# Design review: a minibinder for a HicA family toxin

The target is a type II toxin-antitoxin system HicA family toxin from Gelria sp. Kuro-4, and the sequence used may be one domain of it: MPPRFRDLKRYLETHGWVLVRNTDHFYYQKVLADGTVLRTRVSHALHKEIPPGQWQAILKYQLKVTEAEFWHGPAVD

The starting design is an 82-residue minibinder: SSEIFQEAFEVFELRFEGLDEDQKIEEGEEIFQRIVRRMRRRAREEGMSDEDVEEMIDFLSDFFQDEFEDLQEELRRRRRSS

Co-folded model of the target and the binder:
Amino acid sequence: MPPRFRDLKRYLETHGWVLVRNTDHFYYQKVLADGTVLRTRVSHALHKEIPPGQWQAILKYQLKVTEAEFWHGPAVD
Amino acid sequence: SSEIFQEAFEVFELRFEGLDEDQKIEEGEEIFQRIVRRMRRRAREEGMSDEDVEEMIDFLSDFFQDEFEDLQEELRRRRRSS
Repeated sequence: MPPRFRDLKRYLETHGWVLVRNTDHFYYQKVLADGTVLRTRVSHALHKEIPPGQWQAILKYQLKVTEAEFWHGPAVD
Repeated sequence: SSEIFQEAFEVFELRFEGLDEDQKIEEGEEIFQRIVRRMRRRAREEGMSDEDVEEMIDFLSDFFQDEFEDLQEELRRRRRSS
């Protein structure tokens, strides 16, 4: 079952992502050690489940982590 | 619905990531618009709500726009640094 947008937001805030814009969505960035910038966004509809296709794309192309890493990966302050 | 988004990103990887930098600038927008048109058609056939379709397209648009802007900035930087 895919997470809600609230779960994604919580993950981002505990895994080194920085909120860079809050407009029509929450926009987050993470700068990797090699200087690569990852970007993702979170709908303000925090209670809504992320559509499954969108969730898979977020994991693969934006977060670049597996679903297991999303739920169980170590947090970063 | 997940198959539609996965197909869109696979087409992006195949068509966009394989292009050289000049081609990405010249052709990238057209490739993206073709992907969006295909997604809208398929999403309607599967009965997705207009709200969900728009959110998914906004997501892809934002992703592609970020990639395109990064490319343009890199090219400007190289021209200034040489």

The site spans a target helix, which carries Gly53, Gln54, Ala57, Ile58, Tyr61 and Gln62, and the neighbouring strands, which carry Arg39 and Arg41. From the binder's first helix, Phe5 rests on the target's Gly53 and Gln54, Phe9 lies against Ala57 and Tyr61, and Glu13 hydrogen bonds to Tyr61. From its third helix, Phe59 and Phe63 meet the same target helix, Asp66 and Asp70 meet the target's Arg39, and Asp52 pairs with the target's Lys48.

Every structure and every effect on binding described here is a computational prediction, not a measurement. Each design is made from, and compared with, the best design so far, called the template.

Design 1. Val11 to Leu, in the binder's first helix, is predicted to be helpful. Neither side chain keeps a steady contact with the target, so the interface does not explain the gain. Leucine generally suits a helix better than the beta-branched valine does, and it may steady the binder itself. Leu11 enters the template.

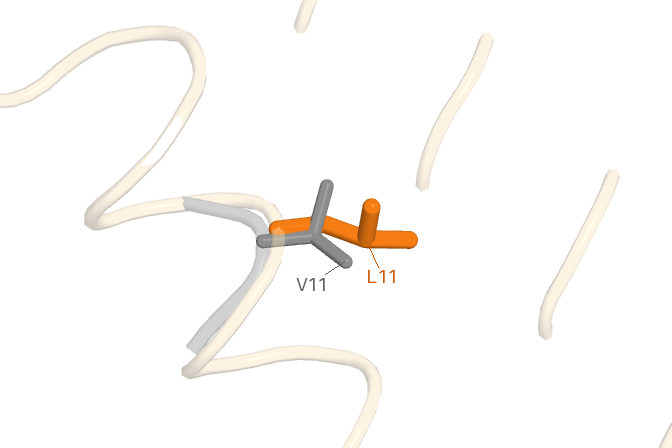
Val11 to Leu, with the old side chain in gray and the new in orange; target residues are blue in the close-ups, but none is near enough to appear here. Only one of the repeated predictions is pictured each time, with dashes for its possible hydrogen bonds; only those that persist from model to model count as bonds in the text.

Design 2. Four edits come together: Ser2 to Asp in the first helix, and Asp58 to Ser, Glu67 to Gln and Arg80 to Ala in the third. The predicted effect is positive. Asp58 formed a salt bridge with the target's Arg41 but sat close to the like charge of the target's Asp24. Neutral Ser58 holds Arg41 by a hydrogen bond, plausibly without that repulsion. Ser2 only grazed the target's Gly53, whereas Asp2 rests against Pro52, and the binder's Glu13 gains a salt bridge to the target's Lys60. Positions 67 and 80 have no steady target contact before or after. No single edit can be credited, and all four are carried forward.

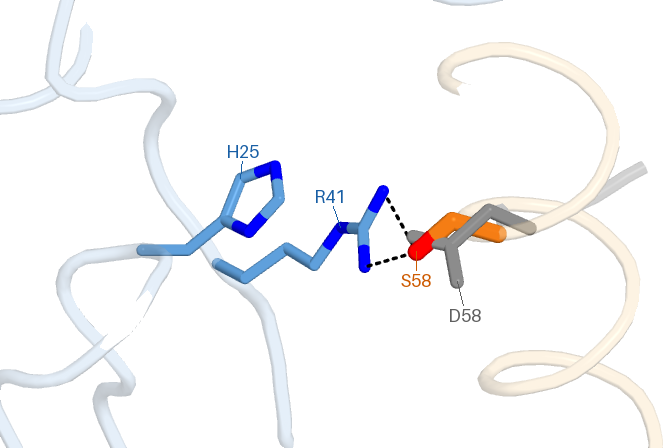
Asp58 to Ser, with the target's His25 and Arg41.

Design 3. Changing Glu69 to Val in the third helix is predicted to be harmless, but no improvement. Both side chains only brush the target's Arg39, so the acid appears to contribute little in this template. Glu69 stays.

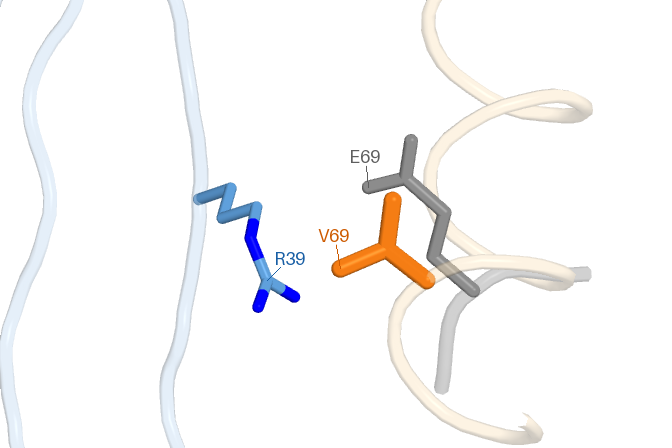
Glu69 to Val, beside the target's Arg39.

Design 4. With Asp66 to Ala, also in the third helix, the design is expected to be a weaker binder. The aspartate lay against the target's Arg39, which alanine's methyl group hardly reaches. The edit removes both bulk and charge, and this design alone cannot say which matters. It is not kept.

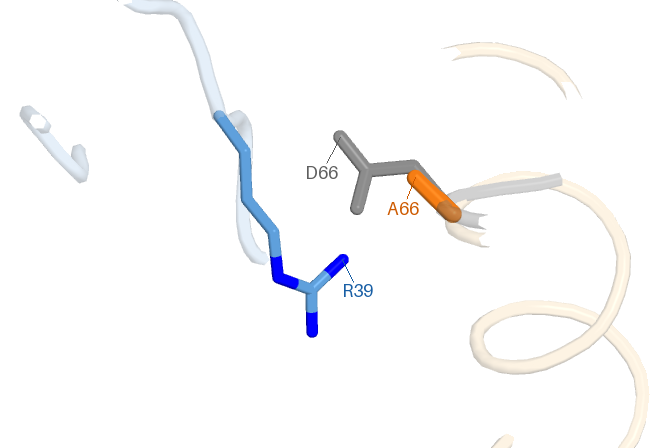
Asp66 to Ala, beside the target's Arg39.

Design 5. Phe59 to Val is predicted to diminish binding severely. In the template, this third-helix ring sits among the target's Arg41, Gln54, Ile58 and Gln62, spanning strand and helix. With valine, the binder cannot be placed on the target with confidence, so there are no new contacts to read. The likely cause is that a short, branched side chain leaves the middle of the interface unfilled. Phe59 stays.

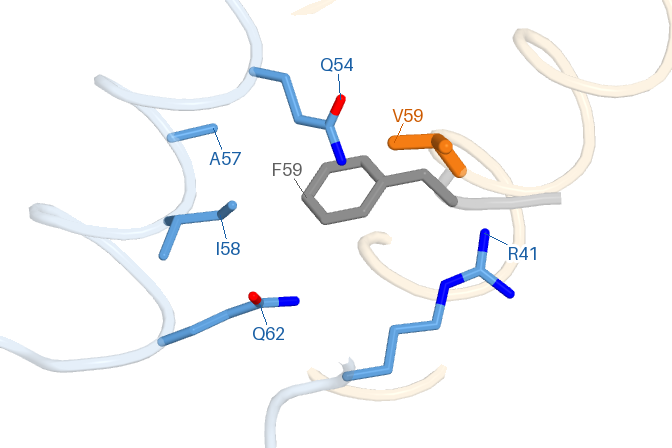
Phe59 to Val, among the target's Arg41, Gln54, Ala57, Ile58 and Gln62.

Design 6. For Asp66 to Ser, the predicted effect is negative. The contact with the target's Arg39 disappears, and serine finds no steady partner in its place. Taken with the alanine result, this suggests that a very small side chain, polar or not, falls short of the target's strand. The template is unchanged.

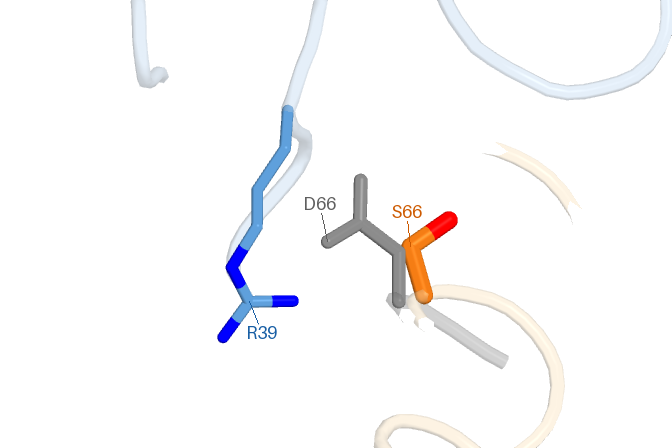
Asp66 to Ser, with the target's Arg39.

Design 7. Asp2 to Asn, at the start of the first helix, leaves predicted binding about the same. Asparagine keeps the contact with the target's Pro52 and adds a hydrogen bond to the backbone of Gly53. That bond brings no evident gain, perhaps because water competes well at the rim of an interface, and the negative charge seems dispensable. Asp2 is retained.

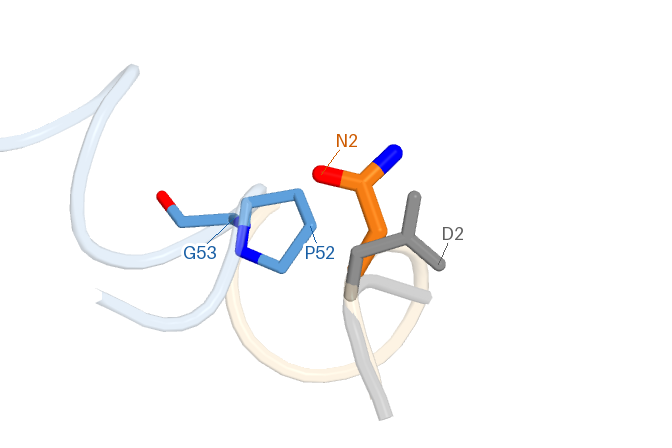
Asp2 to Asn, near the target's Pro52 and Gly53.

Design 8. This design combines Glu13 to Arg in the first helix with Glu51 to Lys, Glu55 to Pro and Ser58 to Thr in the third. The set is predicted to be very harmful, and no reliable bound arrangement emerges. In the template, Glu13 pairs with the target's Lys60 and hydrogen bonds to Tyr61, so arginine would bring like charges together. Glu55 engages the target's His25 and Arg41, which proline cannot do in the same way, and proline also tends to disrupt a helix. Ser58 hydrogen bonds to the target's Arg41, while Glu51 has no steady partner. The reversed charge and the proline are the likeliest causes, but neither is isolated. None of the edits is kept.

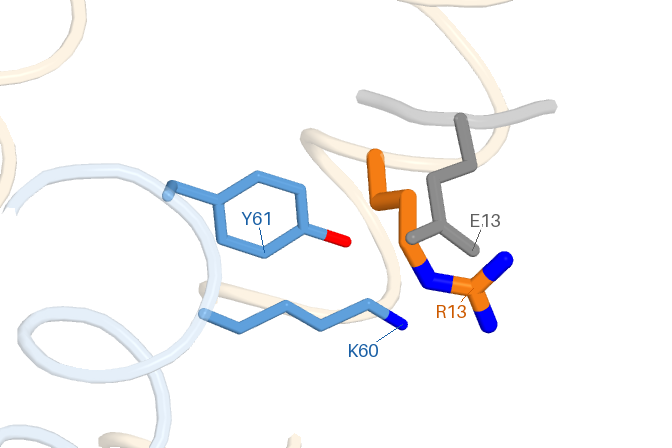
Glu13 to Arg, with the target's Lys60 and Tyr61.

Design 9. Glu55 to Gln, on its own, is predicted to diminish binding. The salt bridge to the target's Arg41 and the hydrogen bond to His25 both go, leaving only a glancing contact with Arg41. A new contact between the binder's Phe63 and the target's Gln62 does not make up for them. Since glutamine is nearly the same size as glutamate, the charged carboxylate is probably what this position needs. Glu55 stays.

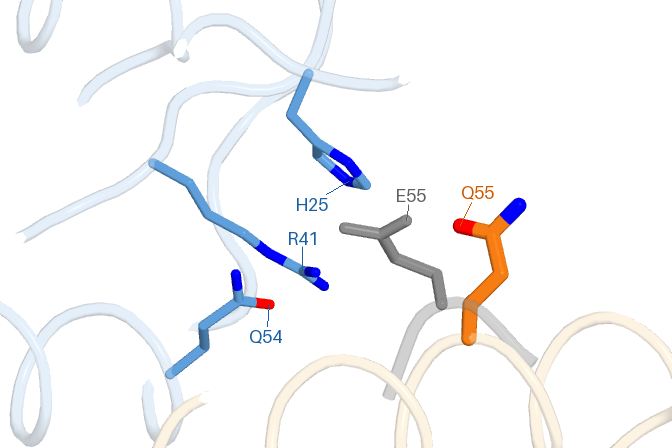
Glu55 to Gln, with the target's His25, Arg41 and Gln54.

Design 10. Asp70 to Glu, in the third helix, is predicted to boost binding. Aspartate paired with the target's Arg39, while glutamate, one carbon longer, pairs with Lys64 in a target loop. The binder's Glu73 takes up Arg39, so both basic residues now have an acidic partner, which may account for the gain. The binder's Phe63 also meets the target's Gln62, and Asp2 hydrogen bonds to the backbone of the target's Gly53. Glu70 joins the template.

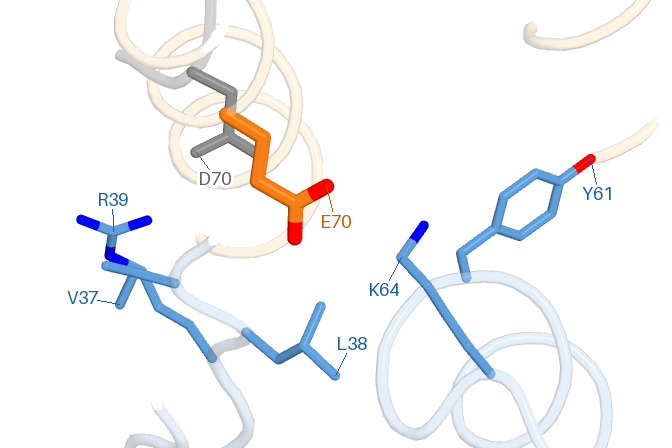
Asp70 to Glu, with the target's Val37, Leu38, Arg39, Tyr61 and Lys64.

Design 11. The predicted effect of Phe9 to Met, in the first helix, is neutral. Methionine covers the target's Ala57 as phenylalanine did. This small nonpolar patch seems to accept a flexible hydrophobic chain as readily as a ring. The template keeps Phe9.

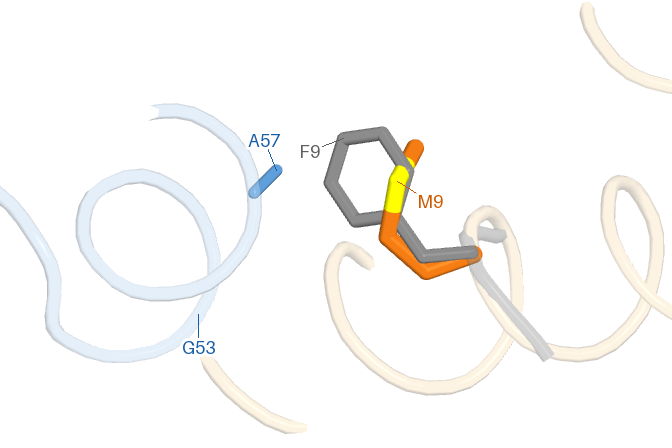
Phe9 to Met, near the target's Gly53 and Ala57.

Design 12. Phe63 to Leu, in the third helix, is predicted to be harmful. Phenylalanine lay against the target's Tyr61 and Gln62, but leucine holds only Tyr61. Other contacts shift too. The binder's Phe9 gains the target's Tyr61, and Phe59 gains Ala57 but leaves Arg41. The binder's Glu73 and Arg77 lose their bonds to the target's Arg39 and Thr36, respectively. The larger ring may help seat the third helix along the target's strand, and it is retained.

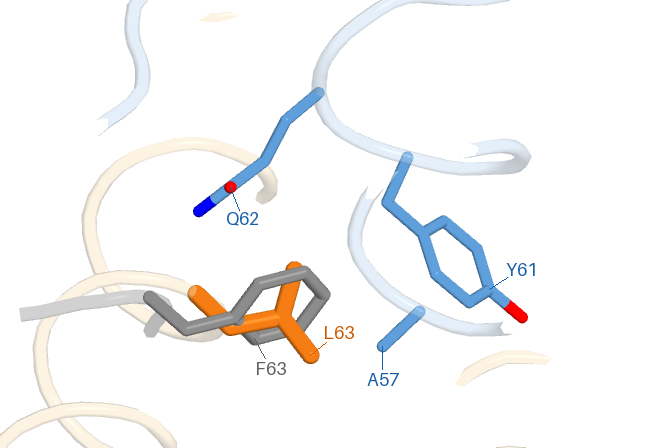
Phe63 to Leu, with the target's Ala57, Tyr61 and Gln62.

Design 13. Editing Glu70 to Leu gives what is expected to be a weaker binder. The salt bridge to the target's Lys64 is traded for a faint touch on Val37. In the binder's first helix, Phe5 loses the target's Pro51, and Phe12 and Glu13 no longer lie against Tyr61, although Phe9 now does. A new salt bridge from the binder's Asp66 to the target's Arg39 is not enough to compensate. Across aspartate, glutamate and leucine, position 70 seems to favor an acid long enough to reach the lysine. Glu70 stays.

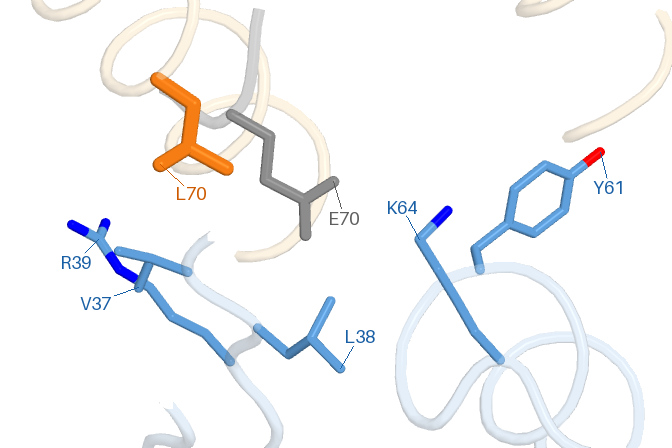
Glu70 to Leu, with the target's Val37, Leu38, Arg39, Tyr61 and Lys64.

Design 14. Asp66 to Met is predicted to be helpful. Where aspartate met only the target's Arg39, methionine stretches across Tyr27, Arg39 and Thr40 on the strands. The binder's Asp62 also settles against the target's Tyr27 and Arg41, and Arg77 gains a hydrogen bond to the backbone of the target's Gly35. A tyrosine ring and the carbon chain of an arginine offer nonpolar surface that methionine can cover. Together with the alanine and serine results, this suggests that reach matters more than charge here. Met66 is carried forward.

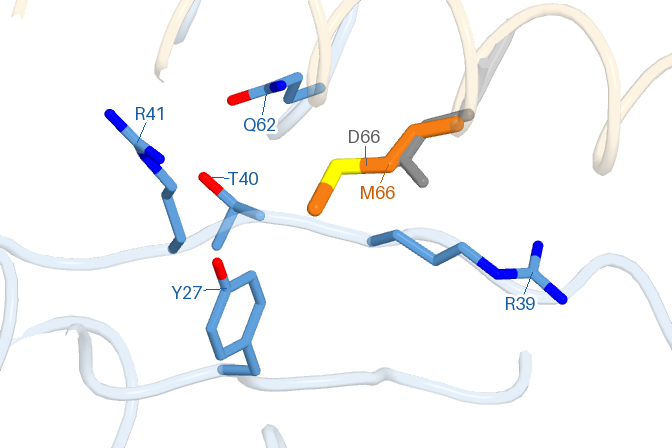
Asp66 to Met, with the target's Tyr27, Arg39, Thr40, Arg41 and Gln62.

Design 15. The edits are Glu17 to Asp in a binder loop, and Ser58 to Asp, Met66 to Phe and Arg77 to Ala in the third helix. The predicted effect is strongly negative. Asp58 regains its salt bridge to the target's Arg41, along with its awkward closeness to Asp24. Ala77 gives up the hydrogen bonds and packing that arginine had with the target's Gly35 and Thr36, and Asp17 loses a marginal contact with the target's Tyr61. Phe66 touches the same target residues as methionine, though the binder's Asp62 no longer lies against Tyr27. The restored repulsion and the lost arginine are plausible causes, but a poor fit of the rigid ring cannot be excluded. All four edits are dropped.

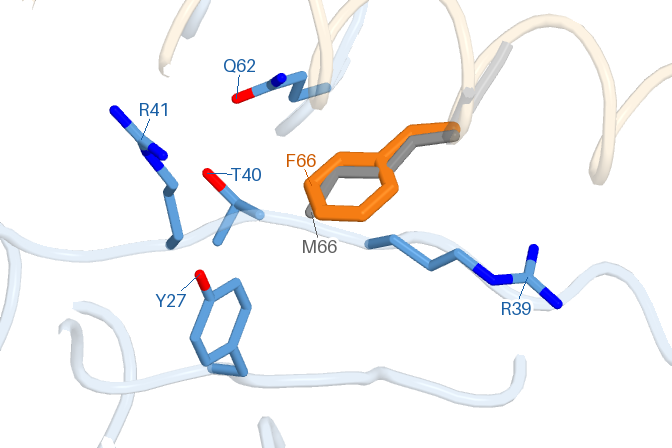
Met66 to Phe, with the target's Tyr27, Arg39, Thr40, Arg41 and Gln62.

Design 16. Phe9 to Met, now in the template carrying Met66, is predicted to make no real difference. Methionine keeps the target's Ala57 and also reaches Tyr61. Nearby, the binder's Phe5 gains the target's Ala57 but loses Pro51, and Asp2 slips off Pro52. These changes appear to balance, and Phe9 stays.

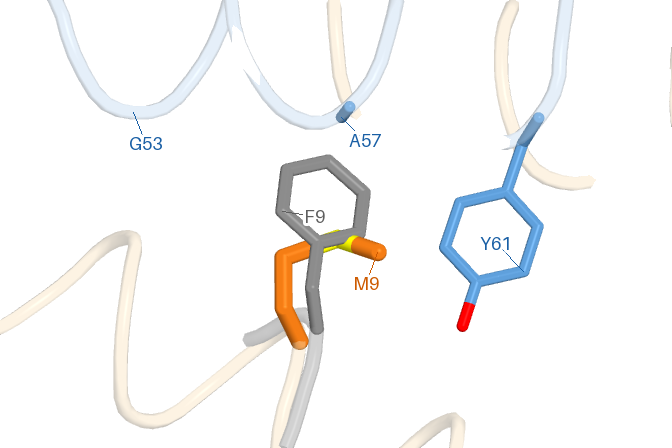
Phe9 to Met, with the target's Gly53, Ala57 and Tyr61.

The best design overall is design 14: SDEIFQEAFELFELRFEGLDEDQKIEEGEEIFQRIVRRMRRRAREEGMSDEDVEEMISFLSDFFQMQFEELQEELRRRRASS

It carries Ser2 to Asp, Val11 to Leu, Asp58 to Ser, Asp66 to Met, Glu67 to Gln, Asp70 to Glu and Arg80 to Ala. It is expected to be a much stronger binder than the starting design, and its interface is modelled with confidence. In that model, the binder's Gln67 also hydrogen bonds to the backbone of the target's Tyr61, and Asp62 and Glu69 form salt bridges with the target's Arg41 and Arg39, respectively.

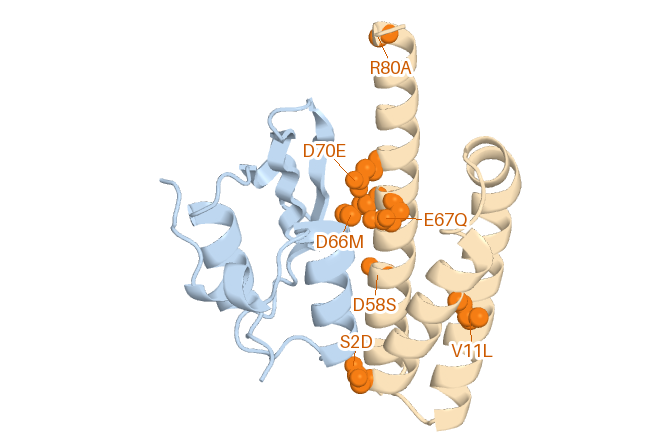
The whole final complex, with the target in pale blue, the binder in pale orange and the side chains that differ from the start as orange spheres.

For this target, the predictions favor a hydrophobic centre bordered by well-placed acids. The centre wants large aromatic side chains at binder positions 59 and 63, against the target helix from Gln54 to Gln62, and a long, flexible nonpolar one at 66, over the target's Tyr27, Arg39 and Thr40. The border wants glutamate at 55 for the target's His25 and Arg41, and at 70 for Lys64. With less direct support, the predictions also favor Glu13 facing the target's Lys60, a small neutral Ser58 beside Arg41, Arg77 reaching Gly35 and Thr36, and Leu11 away from the interface. There is latitude at binder position 2 (Asp or Asn), 9 (Phe or Met) and 69 (Glu or Val).

The predictions argue against shrinking binder residues 59, 63 or 66, and against removing the charge at 55 or 70. On the evidence of combined edits only, they also discourage proline in the third helix, a positive charge facing the target's Lys60, and an acid at binder position 58, next to the target's Asp24.